Preprotein translocase subunit SecB, from Bacteroidia, is the target; the chain shown may be one domain of it. SecB is known as a bacterial chaperone that helps deliver proteins for export.

Target sequence: MEQVNVNFQIKGIELLEINLNNPQIPLNLERTYNFNINIEQRINNDEKLVIVVTSVDLIHEEDKQCHASIKTSCIFFVENFQDFMVANSNQVNLPDQFIVTLNSISLSTTRGIMFSSFKGTFMHNVYMPIVNPSAFVTKKQNEV

The starting design is a minibinder of 63 residues.

Starting binder sequence: RIRREILDIYYMPLNEESLAELKERIAELEEELGVAISYSIQALPDGRGEVYVYYEVEVEDEN

Computed backbone of the complex, before any changes:
């Protein structure tokens, strides 16, 4: 065992919130959206969980209003969680590459949930773009 | 100047069938009322969603 591996499984996927704010402005509006994406990692030491909460706001480019938003959580169980615990601390030192992997899974999961949730609505042709999951690795995950 | 007209507040299971039924109801309301219909859903710990169904109107200030 010359290298450190993170052994993990998906424990849960939750849809936390959907908002669809259907504007009264007619269908001939250009439907160009800016995607405001936020990813937060929360750690539960007792349950050996990493919870990735993804929020996506779709801001219409012209009217600057949010026409849709979605919030999800992906819950990961880390089988070898103890390997990453810092001695004499409640801190967990998970490798950055693992966090990138979790963010990638969570973004893809959220994209799929968005597709399904917006099907049959005025947002049916709007898809979350491909984004770099490394952009969401926070420099500090030590918030209480 | 934007007022939300609440049409309904209720709870439903958060599953594909309930979401599809909501979408069908939204389409029916849009046809009946002639306005674009909005909704929001927040998940509850028990697995239900709290649903608000509304539309927005622009209101003239009287003063």
């Amino acid at each position: 065992m010359e290298q450190v591996n993170v052994n993990f499984q998906i424990k849960g996927i939750e849809l936390l919130e959907i908002n669809l704010n259907n504007p009264q402005i007619p269908l001939n509006l250009e439907r160009t959206y800016n995607f405001n994406i936020n990813i937060e990692q929360r750690i539960n030491n007792d349950e050996k969980l990493v919870i990735v909460v993804t929020s996506v706001d779709l801001i219409h480019e012209e009217d600057k209003q949010c026409h849709a938003s979605i919030k999800t959580s992906c819950i990961f169980f880390v089988e070898n969680f103890q390997d990453f615990m810092v001695a004499n601390s409640n801190q967990v030192n998970l490798p950055d590459q693992f966090i990138v992997t979790l963010n990638s899974i969570s973004l893809s999961t959220t994209r799929g949930i968005m597709f399904s949730s917006f099907k049959g609505t005025f947002m049916h042709n709007v898809y979350m773009p491909i984004v770099n999951p490394s952009a969401f690795v926070t420099k500090k995950q030590n918030e209480v | 100047r934007i007022r939300r007209e609440i049409l309904d507040i209720y709870y439903m299971p958060l599953n594909e069938e309930s979401l599809a039924e909501l979408k069908e109801r939204i389409a029916e309301l849009e046809e009946e009322l002639g306005v674009a219909i909005s909704y929001s859903i927040q998940a509850l710990p028990d697995g239900r969603g709290e649903v608000y169904v509304y539309y927005e109107v622009e209101v003239e200030d009287e003063n």

Every structure and every effect on binding described here is computed by a prediction model, not measured in a laboratory.

The starting design sits mainly on one target strand, Glu14 to Asn21. The binder's second strand pairs with it backbone to backbone: binder Tyr39 with target Leu20, Ile41 with Ile18, and Ala43 with Leu16. Next to this, the binder's Ala36 and Ile37 meet the target loop at Asn22 and Gln24. The binder's first helix adds two polar anchors. Lys23 hydrogen-bonds to the backbone of target Ser116, Ser117 and Lys119, and Glu30 hydrogen-bonds to Asn22. Each candidate below changes the running best, which at first is this design.

### Phenylalanine at 14, aspartate at 16, tryptophan at 55

Against the target, Leu14→Phe + Glu16→Asp + Tyr55→Trp makes for a binder predicted to be essentially unchanged, so the running best stays. Leu14, in a loop, only grazes target Leu15, whereas Phe14 rests against Leu15 and Ile18. Asp16 loses Glu16's slight touch on Ser116, and Trp55 stays as marginal to Gln24 as Tyr55. Lys23 also gives up its packing on Lys119, which may offset what the larger ring at 14 gains.

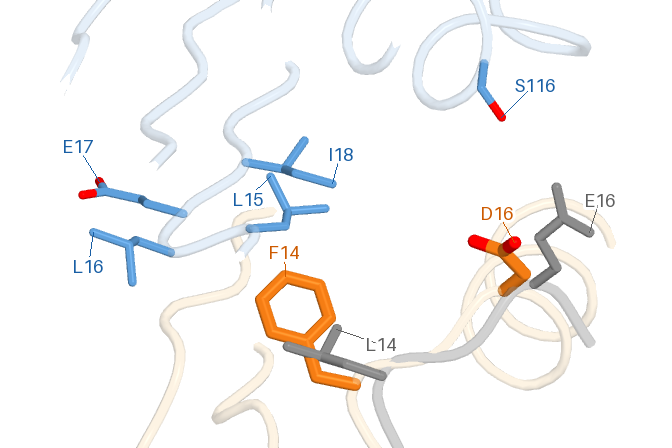
Leu14→Phe and Glu16→Asp near target Leu15, Leu16, Glu17, Ile18 and Ser116, with the old side chains gray, the new ones orange and the target's residues blue. Throughout, dashed lines are the polar contacts of just the one model drawn; the discussion ignores those that don't recur across predictions.

### Histidine at 39

Relative to the running best, Tyr39→His seems to disfavor complex formation with the target, and by a large predicted margin; it is not carried forward. Tyr39 lies mid-strand, pairing with Leu20 through its backbone and covering it with its ring. With His39, the model finds no dependable placement of the binder. A likely reason is that histidine's smaller, more polar ring suits greasy Leu20 poorly.

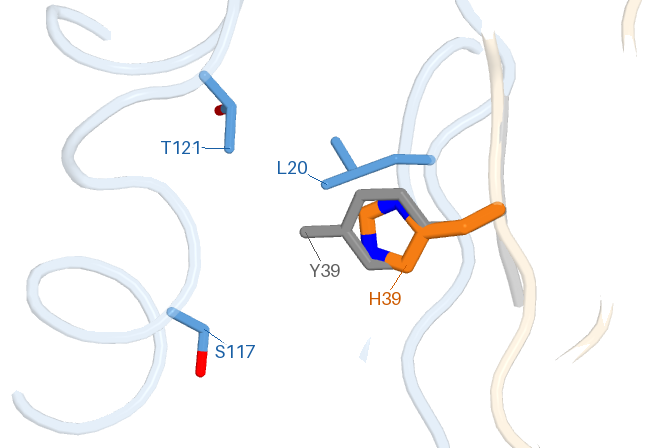
Tyr39→His, laid onto the earlier design's pose, near target Leu20, Ser117 and Thr121.

### Tyrosine at 23, tryptophan at 39, methionine at 43

Status of Lys23→Tyr + Tyr39→Trp + Ala43→Met: predicted affinity far below the running best, which is kept. The swaps touch the helix anchor at Ser116, Ser117 and Lys119 and two strand positions, over Leu20 and Leu16. None of these contacts survives in a trustworthy pose. Tyrosine lacks lysine's positive charge and flexible reach, which may cost the anchor, but three simultaneous changes leave the blame unassigned.

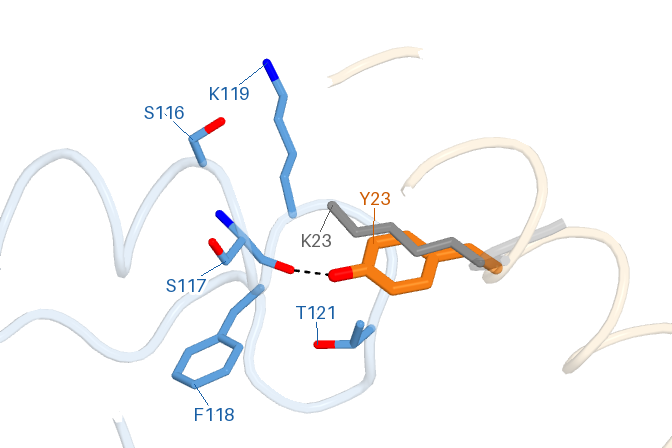
Lys23→Tyr near target Ser116, Ser117, Phe118, Lys119 and Thr121.

### Aspartate at 23, alanine at 30, arginine at 39

Against the target, Lys23→Asp + Glu30→Ala + Tyr39→Arg makes for a much worse binder by prediction, and the running best holds. Both helix anchors change, along with the ring over Leu20, and the modelled complex loses its definition. Arg39 would set a positive charge beside nonpolar Leu20, a plausible contributor, though the three swaps cannot be separated.

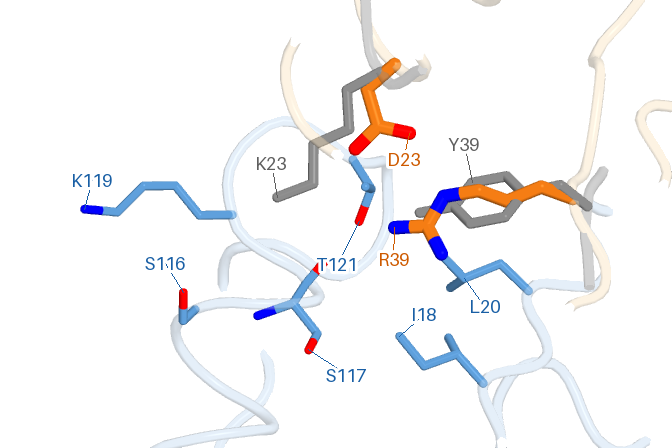
Lys23→Asp and Tyr39→Arg, laid onto the earlier design's pose, near target Ile18, Leu20, Ser116, Ser117, Lys119 and Thr121.

### Serine at 37

Relative to the running best, Ile37→Ser seems to disfavor complex formation with the target strongly, at least as predicted, so it is dropped. Ile37 sits in the loop leading into the second strand, and its one listed contact is a hydrogen bond from its own backbone to Asn22. Serine has a backbone too, yet no reliable pose emerges. The contacts do not explain so large a loss.

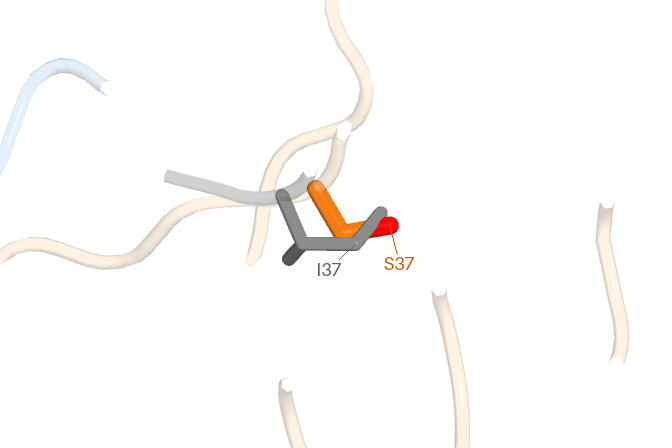
Ile37→Ser, laid onto the earlier design's pose, with no target residue close enough to be drawn.

### Lysine at 39

Status of Tyr39→Lys: affinity predicted to be greatly diminished versus the running best, which remains in place. The swap trades the aromatic ring over Leu20 for a flexible, charged chain, and the pairing with Leu20 is no longer confidently modelled. Leu20 offers nothing to balance a positive charge, the probable source of the trouble.

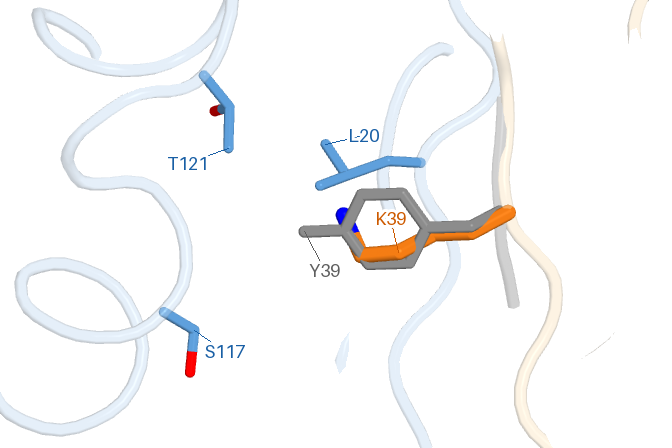
Tyr39→Lys, laid onto the earlier design's pose, near target Leu20, Ser117 and Thr121.

### Aspartate at 56

Against the target, Glu56→Asp makes for a binder predicted to be about the same, and the running best is left as it was. On the third strand, Glu56 hydrogen-bonds to Gln24 through its backbone; Asp56 merely brushes that residue. Elsewhere, binder Ser38 gains a hydrogen bond to the backbone of Leu20. Since the original contact did not come from the side chain, shortening it may simply cost little.

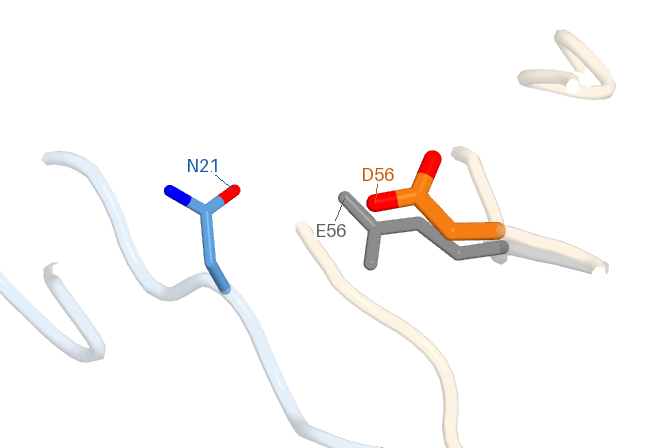
Glu56→Asp near target Asn21.

### Aspartate at 30

Relative to the running best, Glu30→Asp seems to disfavor complex formation with the target, again with a large predicted drop, and goes no further. Glu30 reaches from the first helix to hydrogen-bond with Asn22. Aspartate carries the same charge on a shorter chain, and the model no longer places the complex with confidence. The lost length probably matters, because charge is preserved.

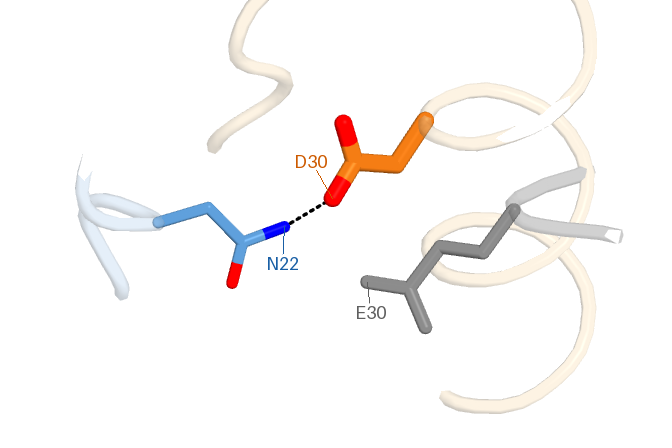
Glu30→Asp near target Asn22.

### Valine at 41, arginine at 43

Status of Ile41→Val + Ala43→Arg: affinity predicted to fall far below that of the running best, which is retained. Both residues are on the second strand, where Ile41 pairs with Ile18 and Ala43 with Leu16. Valine is a slightly smaller nonpolar residue; arginine is far longer and charged. No dependable pose forms, and the old contacts alone do not show which swap is responsible.

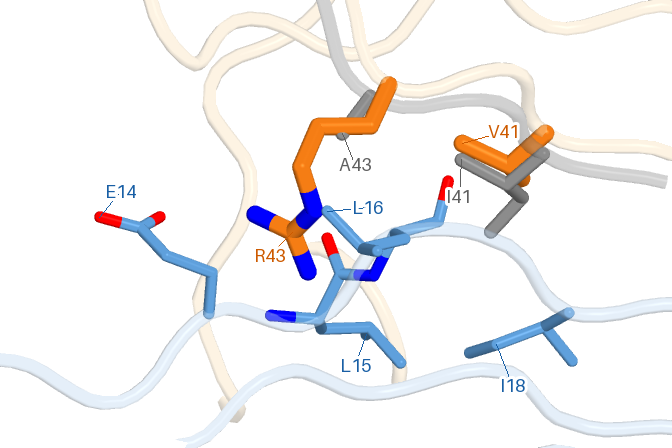
Ile41→Val and Ala43→Arg, laid onto the earlier design's pose, near target Glu14, Leu15, Leu16 and Ile18.

### Leucine at 23, glutamate at 36, proline at 43

Against the target, Lys23→Leu + Ala36→Glu + Ala43→Pro makes for a far worse binder in the prediction, so nothing is carried forward. The helix anchor, the small loop residue against Asn22 and Gln24, and the strand pairing at Leu16 all lose their modelled contacts. Proline has no backbone N–H and tends to disrupt strand pairing, which may contribute; the combination hides each swap's share.

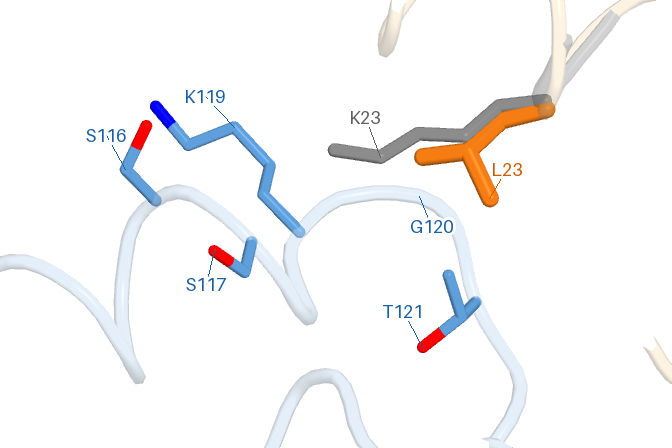
Lys23→Leu, laid onto the earlier design's pose, near target Ser116, Ser117, Lys119, Gly120 and Thr121.

### Phenylalanine at 39

Relative to the running best, Tyr39→Phe seems to favor complex formation with the target, a plain predicted gain, and it becomes the running best. The backbone pairing with Leu20 is intact, and the ring now packs against Ile18 as well as Leu20. Removing the polar hydroxyl leaves a wholly nonpolar ring, which likely suits these two greasy neighbors. As the only swap, it accounts for the change.

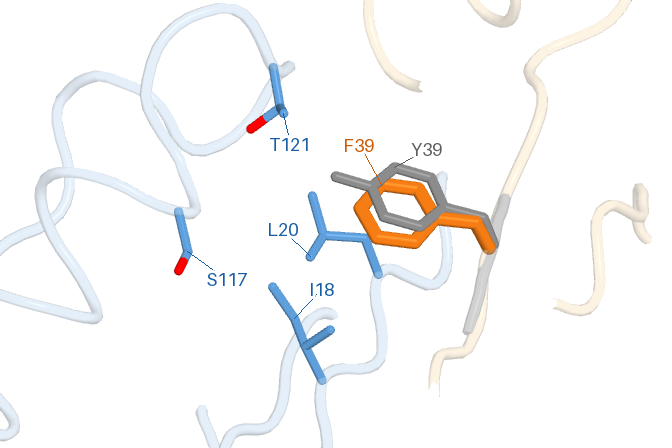
Tyr39→Phe near target Ile18, Leu20, Ser117 and Thr121.

### Glutamate at 23, serine at 30, serine at 43

Status of Lys23→Glu + Glu30→Ser + Ala43→Ser: affinity predicted to be much weaker than the running best, so the design with Phe39 stays. Both helix anchors and the pairing residue opposite Leu16 are altered, and the pose becomes unreliable. Ser30 is probably too short to reach Asn22 as Glu30 does, though the other two swaps could matter as much.

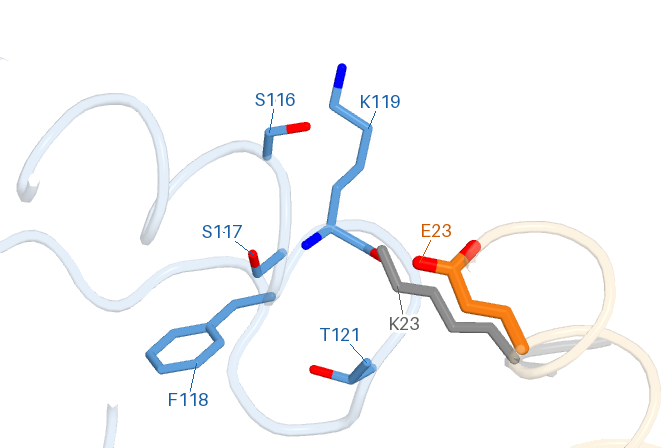
Lys23→Glu, laid onto the earlier design's pose, near target Ser116, Ser117, Phe118, Lys119 and Thr121.

### Methionine at 39

Against the target, Phe39→Met makes for a much worse binder, as modelled, and Phe39 is kept. Phe39 covers Ile18 and Leu20 while pairing with Leu20. Methionine is also nonpolar, yet the pose is lost. Greasiness alone therefore seems insufficient here; the flat aromatic ring appears to matter.

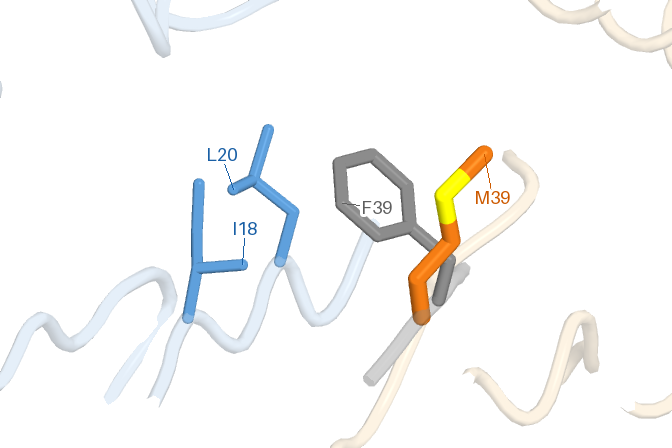
Phe39→Met, laid onto the earlier design's pose, near target Ile18 and Leu20.

### Tyrosine at 14, glutamate at 36

Relative to the running best, Leu14→Tyr + Ala36→Glu seems to disfavor complex formation with the target, with a large predicted loss, and is set aside. Leu14 had only a faint touch on Leu15, while Ala36 packs against Asn22 and Gln24 and bonds to Gln24 through its backbone. Glu36 may be too bulky for that close contact, but Tyr14 cannot be excluded as a cause.

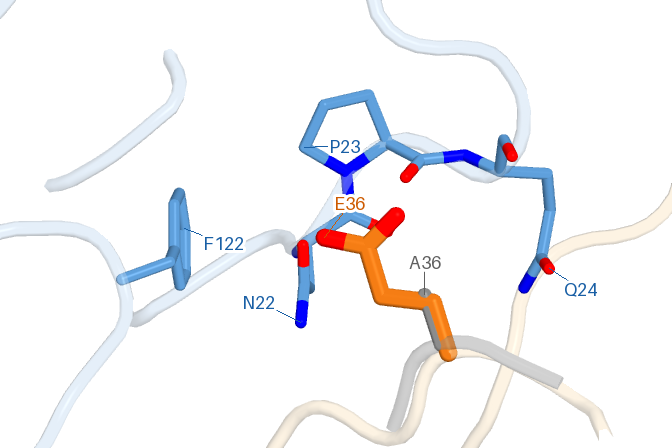
Ala36→Glu, laid onto the earlier design's pose, near target Asn22, Pro23, Gln24 and Phe122.

### Phenylalanine at 14, arginine at 43

Status of Leu14→Phe + Ala43→Arg: predicted affinity improved over the running best, and both swaps are carried forward. Phe14 packs on Leu15 and Ile18. Arg43 keeps the pairing and packing at Leu16, and adds a salt bridge to Glu14 and a hydrogen bond to the backbone of Leu15. Opposite charges plausibly help, though the pair's shares are unresolved. Lys23 loses its packing on Lys119, and Ser40 trades a hydrogen bond with Asn19 for packing.

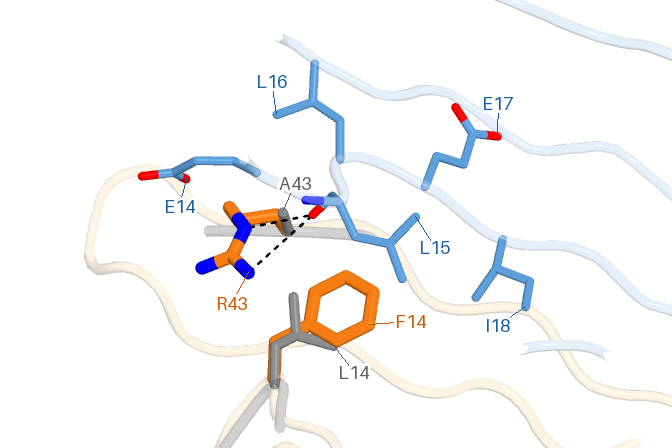
Ala43→Arg and Leu14→Phe near target Glu14, Leu15, Leu16, Glu17 and Ile18.

### Leucine at 14, tyrosine at 39, arginine at 58

Against the target, Phe14→Leu + Phe39→Tyr + Glu58→Arg makes for a worse binder by prediction, and the running best stands. Leu14 falls back to grazing Leu15, and Tyr39 keeps Leu20 but loses Ile18. Arg58 only skims Asp63 and Gln65. Ser38 and Ser40 gain hydrogen bonds, to Leu20's backbone and to Asn19. The reduced nonpolar contact may outweigh them, with no single swap isolated.

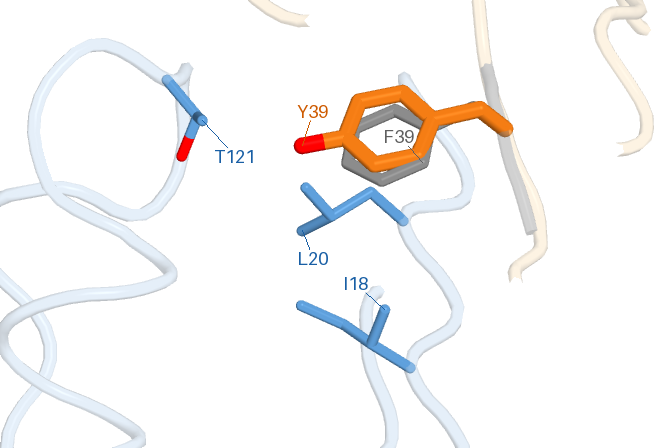
Phe39→Tyr near target Ile18, Leu20 and Thr121.

### Valine at 41, lysine at 42, leucine at 56

Relative to the running best, Ile41→Val + Gln42→Lys + Glu56→Leu seems to favor complex formation with the target, a plain predicted gain, and all three swaps are adopted. Val41 preserves the pairing and packing at Ile18, and Lys42 skims Leu16 and Glu17 just as Gln42 did. Leu56 packs on Asn21 and bonds to Gln24 through its backbone, where Glu56 made only passing contact. That firmer contact may help, even as Phe14 leaves Ile18 and Leu19 leaves Ser117.

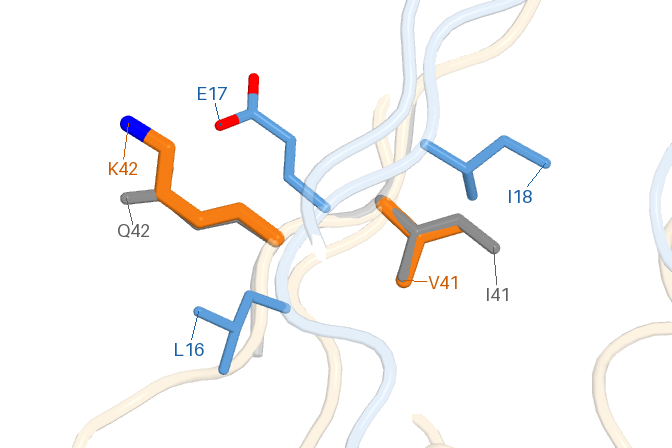
Ile41→Val and Gln42→Lys near target Leu16, Glu17 and Ile18.

### The best design and what this target wants

The last candidate is the overall best, predicted to bind far better than the starting design.

Final binder sequence: RIRREILDIYYMPFNEESLAELKERIAELEEELGVAISFSVKRLPDGRGEVYVYYLVEVEDEN

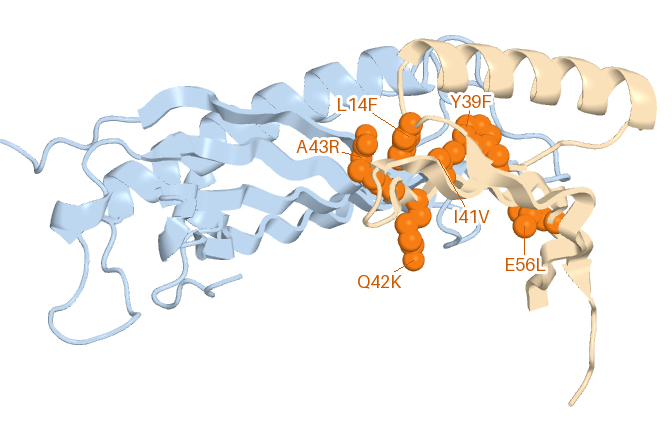
The whole final complex, with the target pale blue, the binder pale orange and the side chains that differ from the start as orange spheres.

The predictions favor a binder strand paired along target Leu16, Ile18 and Leu20, flanked by polar anchors. Position 39 is the clearest lesson: it wants a nonpolar aromatic ring. Phenylalanine beats tyrosine, while histidine, lysine and methionine each fail alone; arginine and tryptophan fail only in company.

On the helix, keep Glu30 for Asn22, since even aspartate is costly. Keep Lys23 for the backbone around Ser116 to Lys119, with more caution, because its replacements always came with other swaps. In the loop, keep Ile37, for reasons the contacts leave open, and a small residue at 36, where glutamate appears only in failing combinations.

Position 43 depends on context. Arginine fails beside Val41 in the early design but belongs to a later gain with Phe14; its salt bridge to Glu14 is not among the final design's contacts, though its bond to Leu15's backbone is. Methionine, proline and serine there appear only in failures. Phenylalanine at 14 looks useful but is never isolated, and valine at 41 is acceptable in the final setting. Position 56 tolerates aspartate and may profit from leucine. Above all, avoid charge over Leu20 and shortened anchors at Asn22.